Antibody Fv design against D,D-heptose 1,7-bisphosphate phosphatase

The target was D,D-heptose 1,7-bisphosphate phosphatase from Paraburkholderia acidisoli. Its site consisted mostly of helices and loops, mixing nonpolar patches with polar and charged side chains.

Target sequence: MRSARAQWPAVFLDINGALIHDSWHRDNHADPARMRLAPGAAEALERLAQAPLRLVIVSHQRDVSLDKMETQLQRLFARCGARLHAAYWCPHDSHDLHDPRGALATYAGACTCRKPQPGMLLRAQREHDIDLSQSWLIGEHANDIEAGNRAGCRSILTDGGNEAAWHSEPARLPYAIVTNLHDAAQMIVERHAYEHAEPAPEVTGTHFA

Starting Fv: VH: QVQLLESGAVLARPGTSVKISCKASGFTSTNYVDHWVKQRPGQGLEWIGGNYPTFGLTMYDPKFQGRVTITADTSTSTVFMELSSLRSEDTAVYYCARGPYAALEYWGQGTLVTVSS VL: DIQMTQSPSSLSASVGDRVTITCKASQDIDFMLSWYQQKPEKAPKSLIYYTEFLQDGVPSRFSGSGSGTDYTLTISSLQPEDFATYYCLQSHSRPWTFGGGTKVEIK

All structures and effects on binding described here came from computation, and none was measured. Binder residues carry HC (heavy chain) or LC (light chain), while unprefixed residues belong to the target. Numbering is sequential along each chain, not an antibody scheme.

In the starting model, the HC loops lay against S133, Q134, N149 to R154 and E169 to P174. The LC covered A110 to L122 and also reached R150 and E169. Each step was built on and compared with the best design so far, called the parent.

Step 1. HC F55→W / HC L57→I, both in CDR-H2, ranked better and became the parent. The tryptophan kept the phenylalanine's contacts with L173 and P174 and added a hydrogen bond to the P174 backbone, which an indole NH can donate. Isoleucine rested on P170 as leucine had. Either substitution could have supplied the gain.

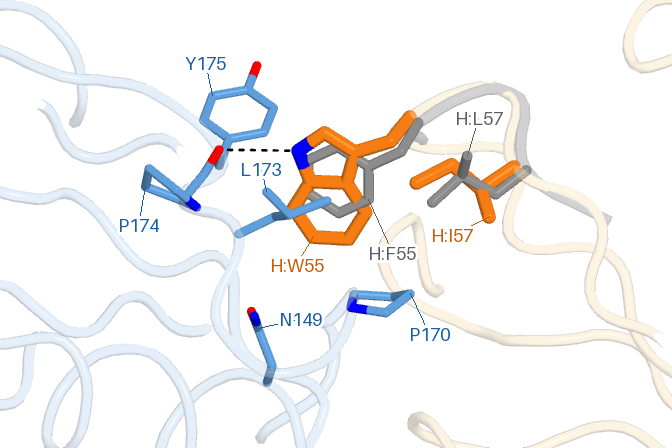
HC F55→W / HC L57→I near P170, L173 and P174, with old side chains gray, new ones orange and target residues blue. In every panel, a dashed line is a polar contact in that particular model; the discussion ignores those that don't recur across predictions.

Step 2. HC T54→V / HC W55→F came out ahead in the prediction and was carried forward. Threonine had made no steady contact, whereas the similarly sized but nonpolar valine lay against Y175. The restored phenylalanine gave up the backbone hydrogen bond but touched Y175 as well as L173 and P174. Nonpolar coverage of this loop may have mattered more than that bond.

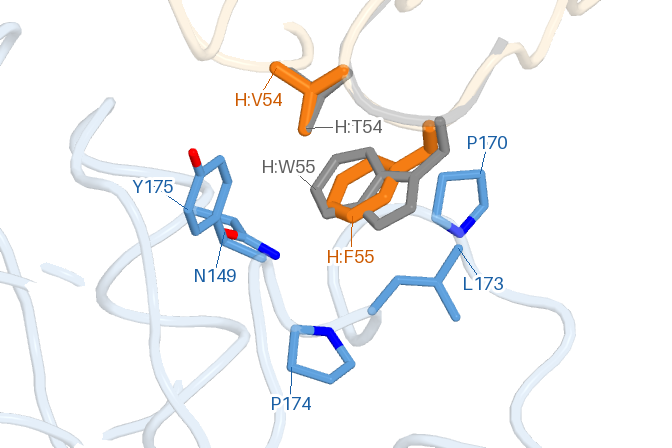
HC T54→V / HC W55→F beside L173, P174 and Y175.

Step 3. HC Y101→F / LC R94→I, one in each CDR3, ranked far worse. The phenylalanine still contacted R150, P170 and A171 but lacked the hydroxyl that had hydrogen-bonded to E169. Isoleucine lost the arginine's salt bridge to E169 and its contact with P170. Depriving that carboxylate of its partners was the likely cost.

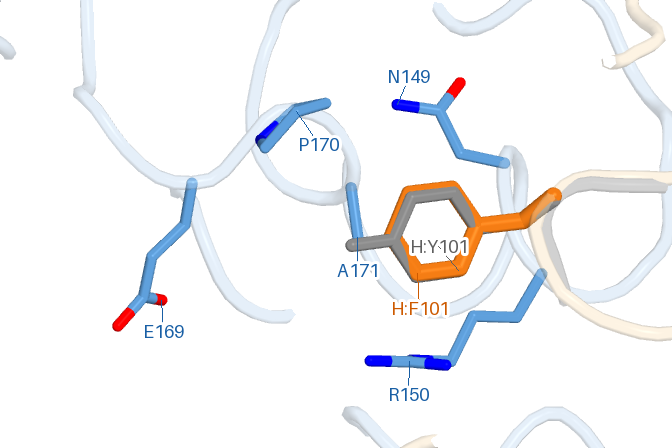
HC Y101→F with R150, E169, P170 and A171.

Step 4. HC N31→T / HC F55→I was strongly disfavored by the calculation. No reliable pose emerged, leaving only the parent's contacts to interpret. There HC N31, in CDR-H1, had hydrogen-bonded to N149 and the C153 backbone, which the shorter threonine might not reach. Isoleucine also offered less surface than the ring that had covered L173 to Y175.

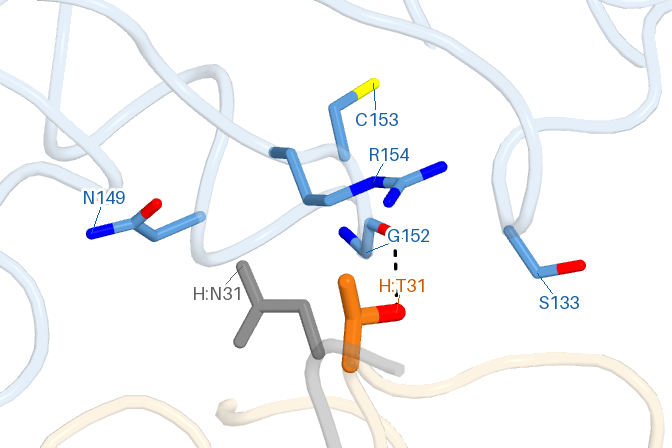
HC N31→T near N149, G152 and C153.

Step 5. HC P100→D / LC Y50→R came out far behind, and the Fv could not be placed with confidence. The CDR-H3 proline had fitted against A151 and G152, which offer no countercharge for aspartate. The CDR-L2 tyrosine had contacted P118, L122 and R150, hydrogen-bonding to the side chain and backbone of R150. An arginine there may have been repelled.

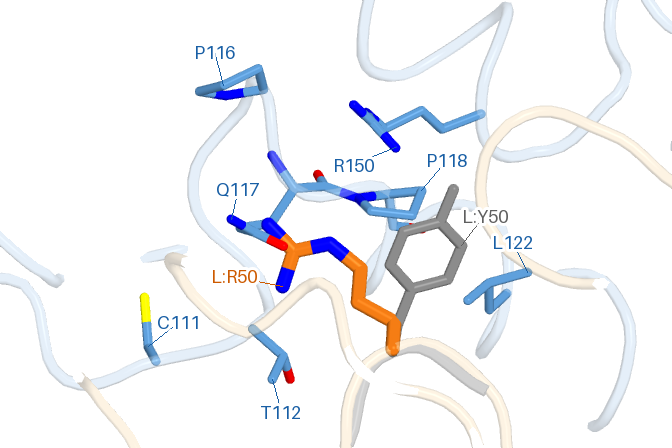
LC Y50→R laid onto the parent's pose, with P118, L122 and R150.

Step 6. With HC Y52→F / HC P100→N, the design ranked far worse and its pose was uncertain. HC Y52, in CDR-H2, had leaned on P170, and phenylalanine preserved the ring. Losing the proline's rigidity and its fit against A151 and G152 seemed the likelier cause, although neither substitution was tested alone.

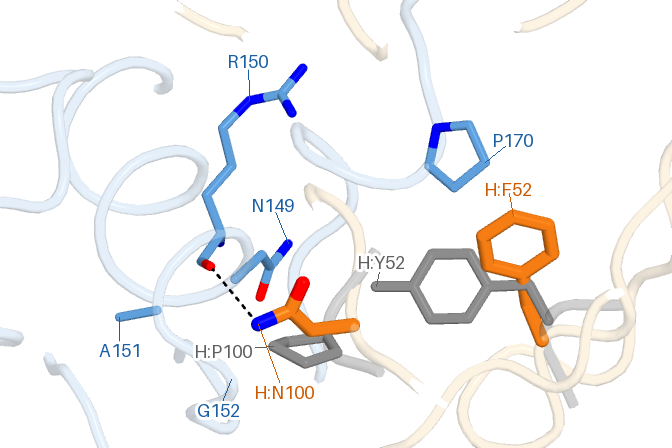
HC Y52→F / HC P100→N near A151, G152 and P170.

Step 7. LC Y50→R / LC F53→A was heavily disfavored, yielding no dependable complex. In the parent, LC F53 had covered T112, G119 and L122, sharing the leucine with LC Y50. Removing both rings probably stripped CDR-L2 of much of its packing surface, while again setting a positive charge beside R150.

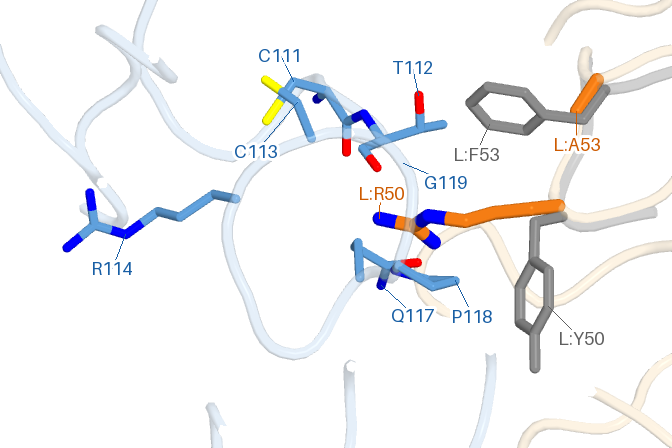
LC Y50→R / LC F53→A laid onto the parent's pose, with T112, P118 and G119.

Step 8. LC Y50→E / LC L54→Y fell far behind in the prediction, without a trustworthy pose. LC L54 had only grazed R126, so it had little contact to lose. Glutamate could in principle pair with R150, but the result suggested that opposite charge could not replace the tyrosine's packing. Extra bulk at LC position 54 may also have hurt.

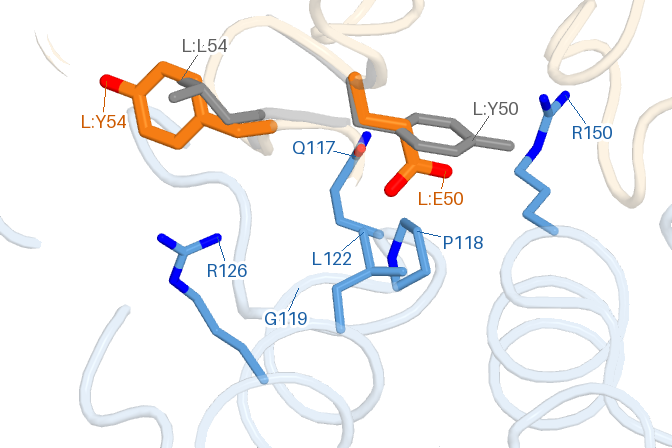
LC Y50→E / LC L54→Y laid onto the parent's pose, with L122, R126 and R150.

Step 9. HC Y52→R / LC D30→N ranked far worse. Arginine exchanged the ring's packing against P170 for hydrogen bonds to N149 and the P170 backbone. In CDR-L1, asparagine kept a side-chain hydrogen bond to Q117, but the backbone bond disappeared. The new polar contacts apparently did not repay these losses, perhaps because arginine is costly to desolvate and immobilize.

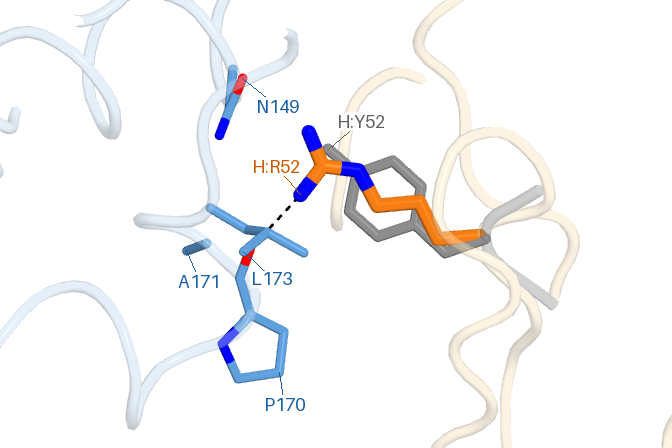
HC Y52→R beside N149 and P170.

Step 10. HC Y52→H / HC I57→A came out far behind, and the model settled on no clear pose. Both original side chains had rested on P170. A smaller, more polar ring and a methyl group would probably leave that proline poorly covered.

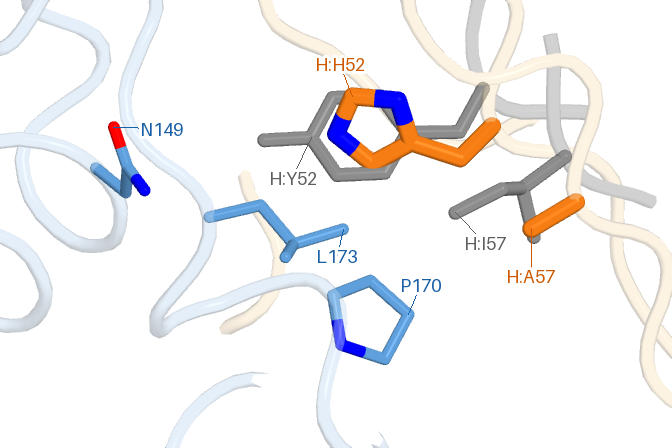
HC Y52→H / HC I57→A with N149, P170 and L173.

Step 11. HC V54→W / LC R94→Y was strongly disfavored and left the pose unresolved. Tyrosine could not reproduce the arginine's salt bridge with E169, a loss shared with step 3. Tryptophan may also have been too large for the place where valine met Y175.

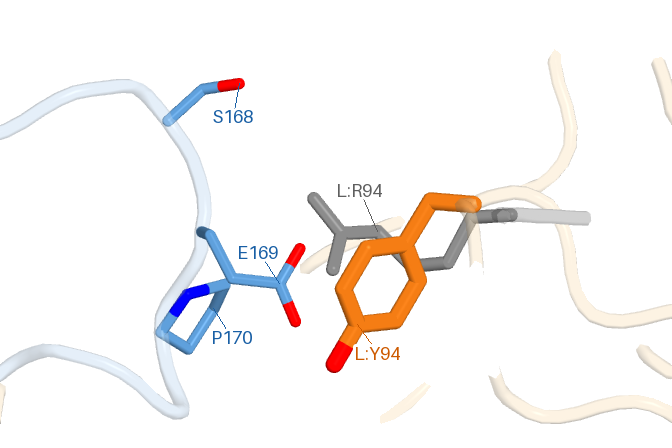
LC R94→Y near S168, E169 and P170.

Step 12. LC Y50→R / LC L54→P ranked far worse, again with no reliable placement. The tyrosine that had engaged P118, L122 and R150 was gone, and proline may have distorted CDR-L2 where leucine had merely brushed R126. LC Y50→R had now fared badly with three different partners, making it the common suspect.

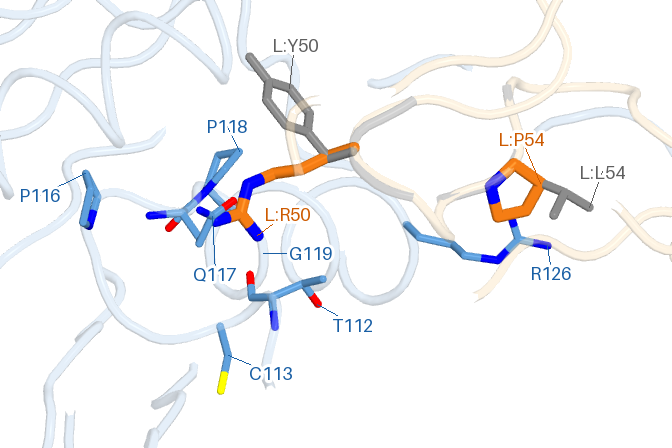
LC Y50→R / LC L54→P laid onto the parent's pose, with P118, G119 and R126.

Step 13. LC D30→P / LC S91→R came out about level, and the parent was retained. Proline kept the backbone hydrogen bond to Q117 but lost the side-chain one. In CDR-L3, arginine hardly touched R150, like the serine before it. Elsewhere, HC contacts with Q134 and R154 appeared as some LC packing against Q117 and T112 vanished, possibly balancing out.

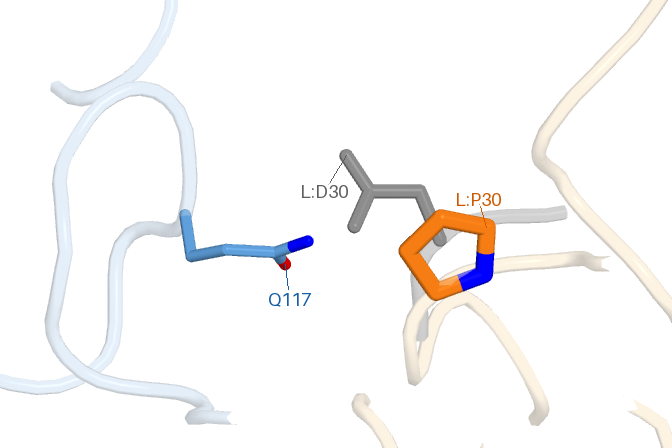
LC D30→P beside Q117.

Step 14. HC A103→N / LC F31→I was favored by the calculation and became the parent. In CDR-L1, isoleucine kept the contacts with C111, T112 and Q117 and gave up A110. HC position 103, in CDR-H3, made no steady contact before or after. HC T30 gained packing against R154 and HC N31 against G152, suggesting a subtle resettling, but the contacts did not clearly explain the gain.

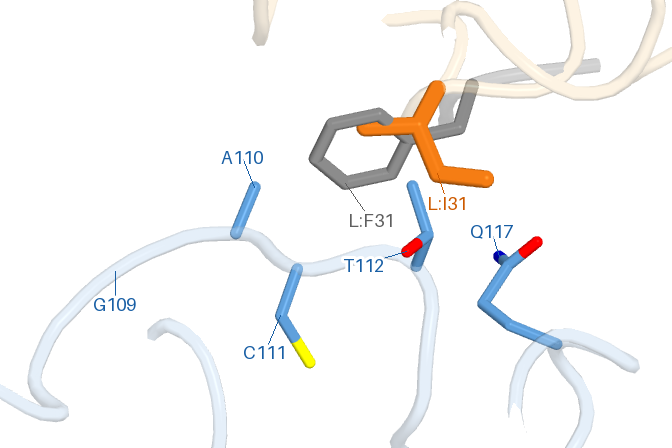
LC F31→I with A110, C111, T112 and Q117.

Step 15. HC N31→I / HC P100→D came out far behind the new parent, with no credible pose. An isoleucine side chain could not make the asparagine's hydrogen bonds to N149 and C153. Aspartate put a charge where proline had met A151 and G152, so both substitutions probably disturbed the same short stretch of target.

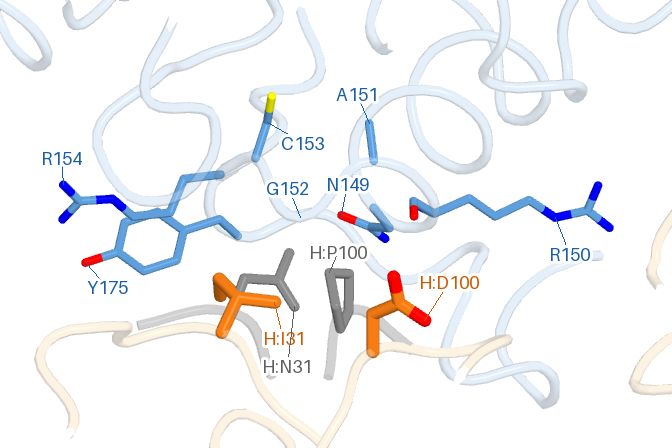
HC N31→I / HC P100→D near N149, A151, G152 and C153.

Step 16. LC I31→W / LC E52→Y ranked worse. Tryptophan retained only T112 among the isoleucine's partners. The CDR-L2 tyrosine touched A108, C111 and T112 but lost the glutamate's hydrogen bond to T112. Contacts of LC D30 with Q117, LC F53 with T112 and HC T30 with R154 also suffered, suggesting that the large rings shifted the fit.

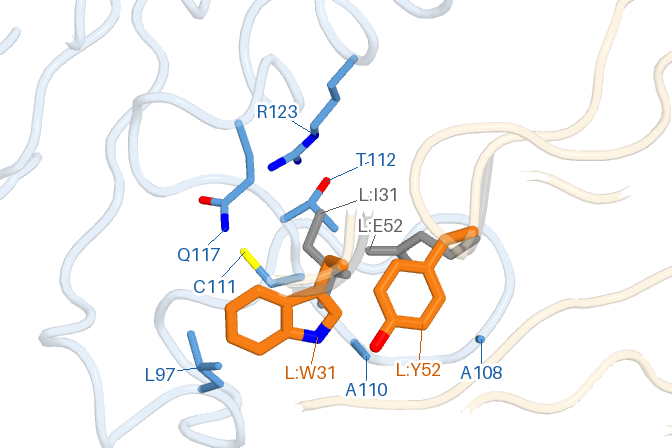
LC I31→W / LC E52→Y with A108, C111, T112 and Q117.

Step 17. LC M32→S / LC Y50→D was heavily disfavored, and the complex could not be modelled confidently. The CDR-L1 methionine had lain against Q117 and R150, joining the tyrosine around that arginine. Short polar replacements probably lost this packing, and as in step 8, a negative charge did not rescue the design.

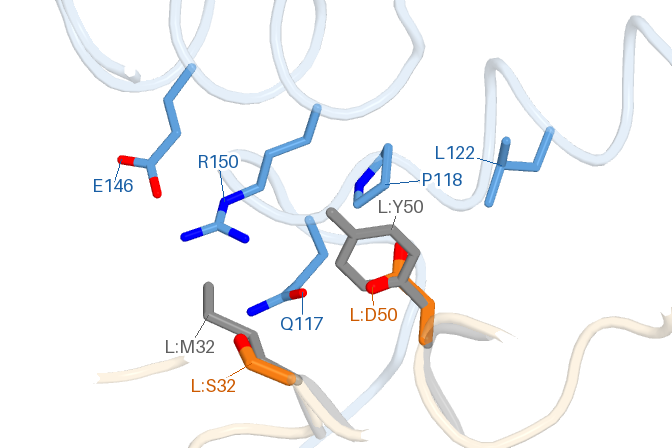
LC M32→S / LC Y50→D laid onto the parent's pose, with Q117, P118, L122 and R150.

The best design overall came from step 14 and ranked far better than the start, with a confidently predicted interface. It carried HC T54→V / HC L57→I / HC A103→N / LC F31→I, with HC position 55 back at phenylalanine.

Final Fv: VH: QVQLLESGAVLARPGTSVKISCKASGFTSTNYVDHWVKQRPGQGLEWIGGNYPVFGITMYDPKFQGRVTITADTSTSTVFMELSSLRSEDTAVYYCARGPYANLEYWGQGTLVTVSS VL: DIQMTQSPSSLSASVGDRVTITCKASQDIDIMLSWYQQKPEKAPKSLIYYTEFLQDGVPSRFSGSGSGTDYTLTISSLQPEDFATYYCLQSHSRPWTFGGGTKVEIK

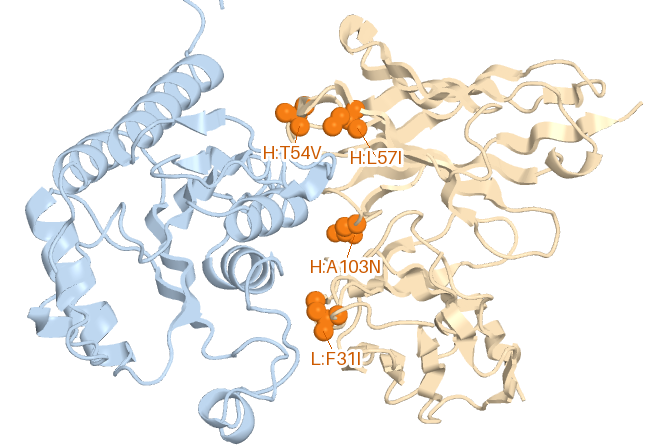
The final complex, with the target pale blue, the binder pale orange and side chains that differ from the start as orange spheres.

Because substitutions came in pairs, the preferences of single positions remained inferences. The predictions favored nonpolar coverage from P170 to Y175, with rings at HC Y52 and HC F55 and compact branched side chains at HC V54 and HC I57. They favored partners for E169, namely the hydroxyl of HC Y101 and the positive charge of LC R94. From N149 to C153, the preferred designs kept the amide of HC N31 and the rigid ring of HC P100. Around L122 and R150 they kept the aromatic LC Y50, supported by LC M32 and LC F53. Near T112 they paired a medium-sized nonpolar LC I31 with a hydrogen-bonding LC E52.

The predictions argued against charge of either sign at LC position 50, polar replacements for HC P100, and replacing HC N31, HC Y52 or the partners of E169. They also disfavored large rings at LC positions 31 and 52 together. The best predicted binding came from preserving these central contacts and making modest changes around them.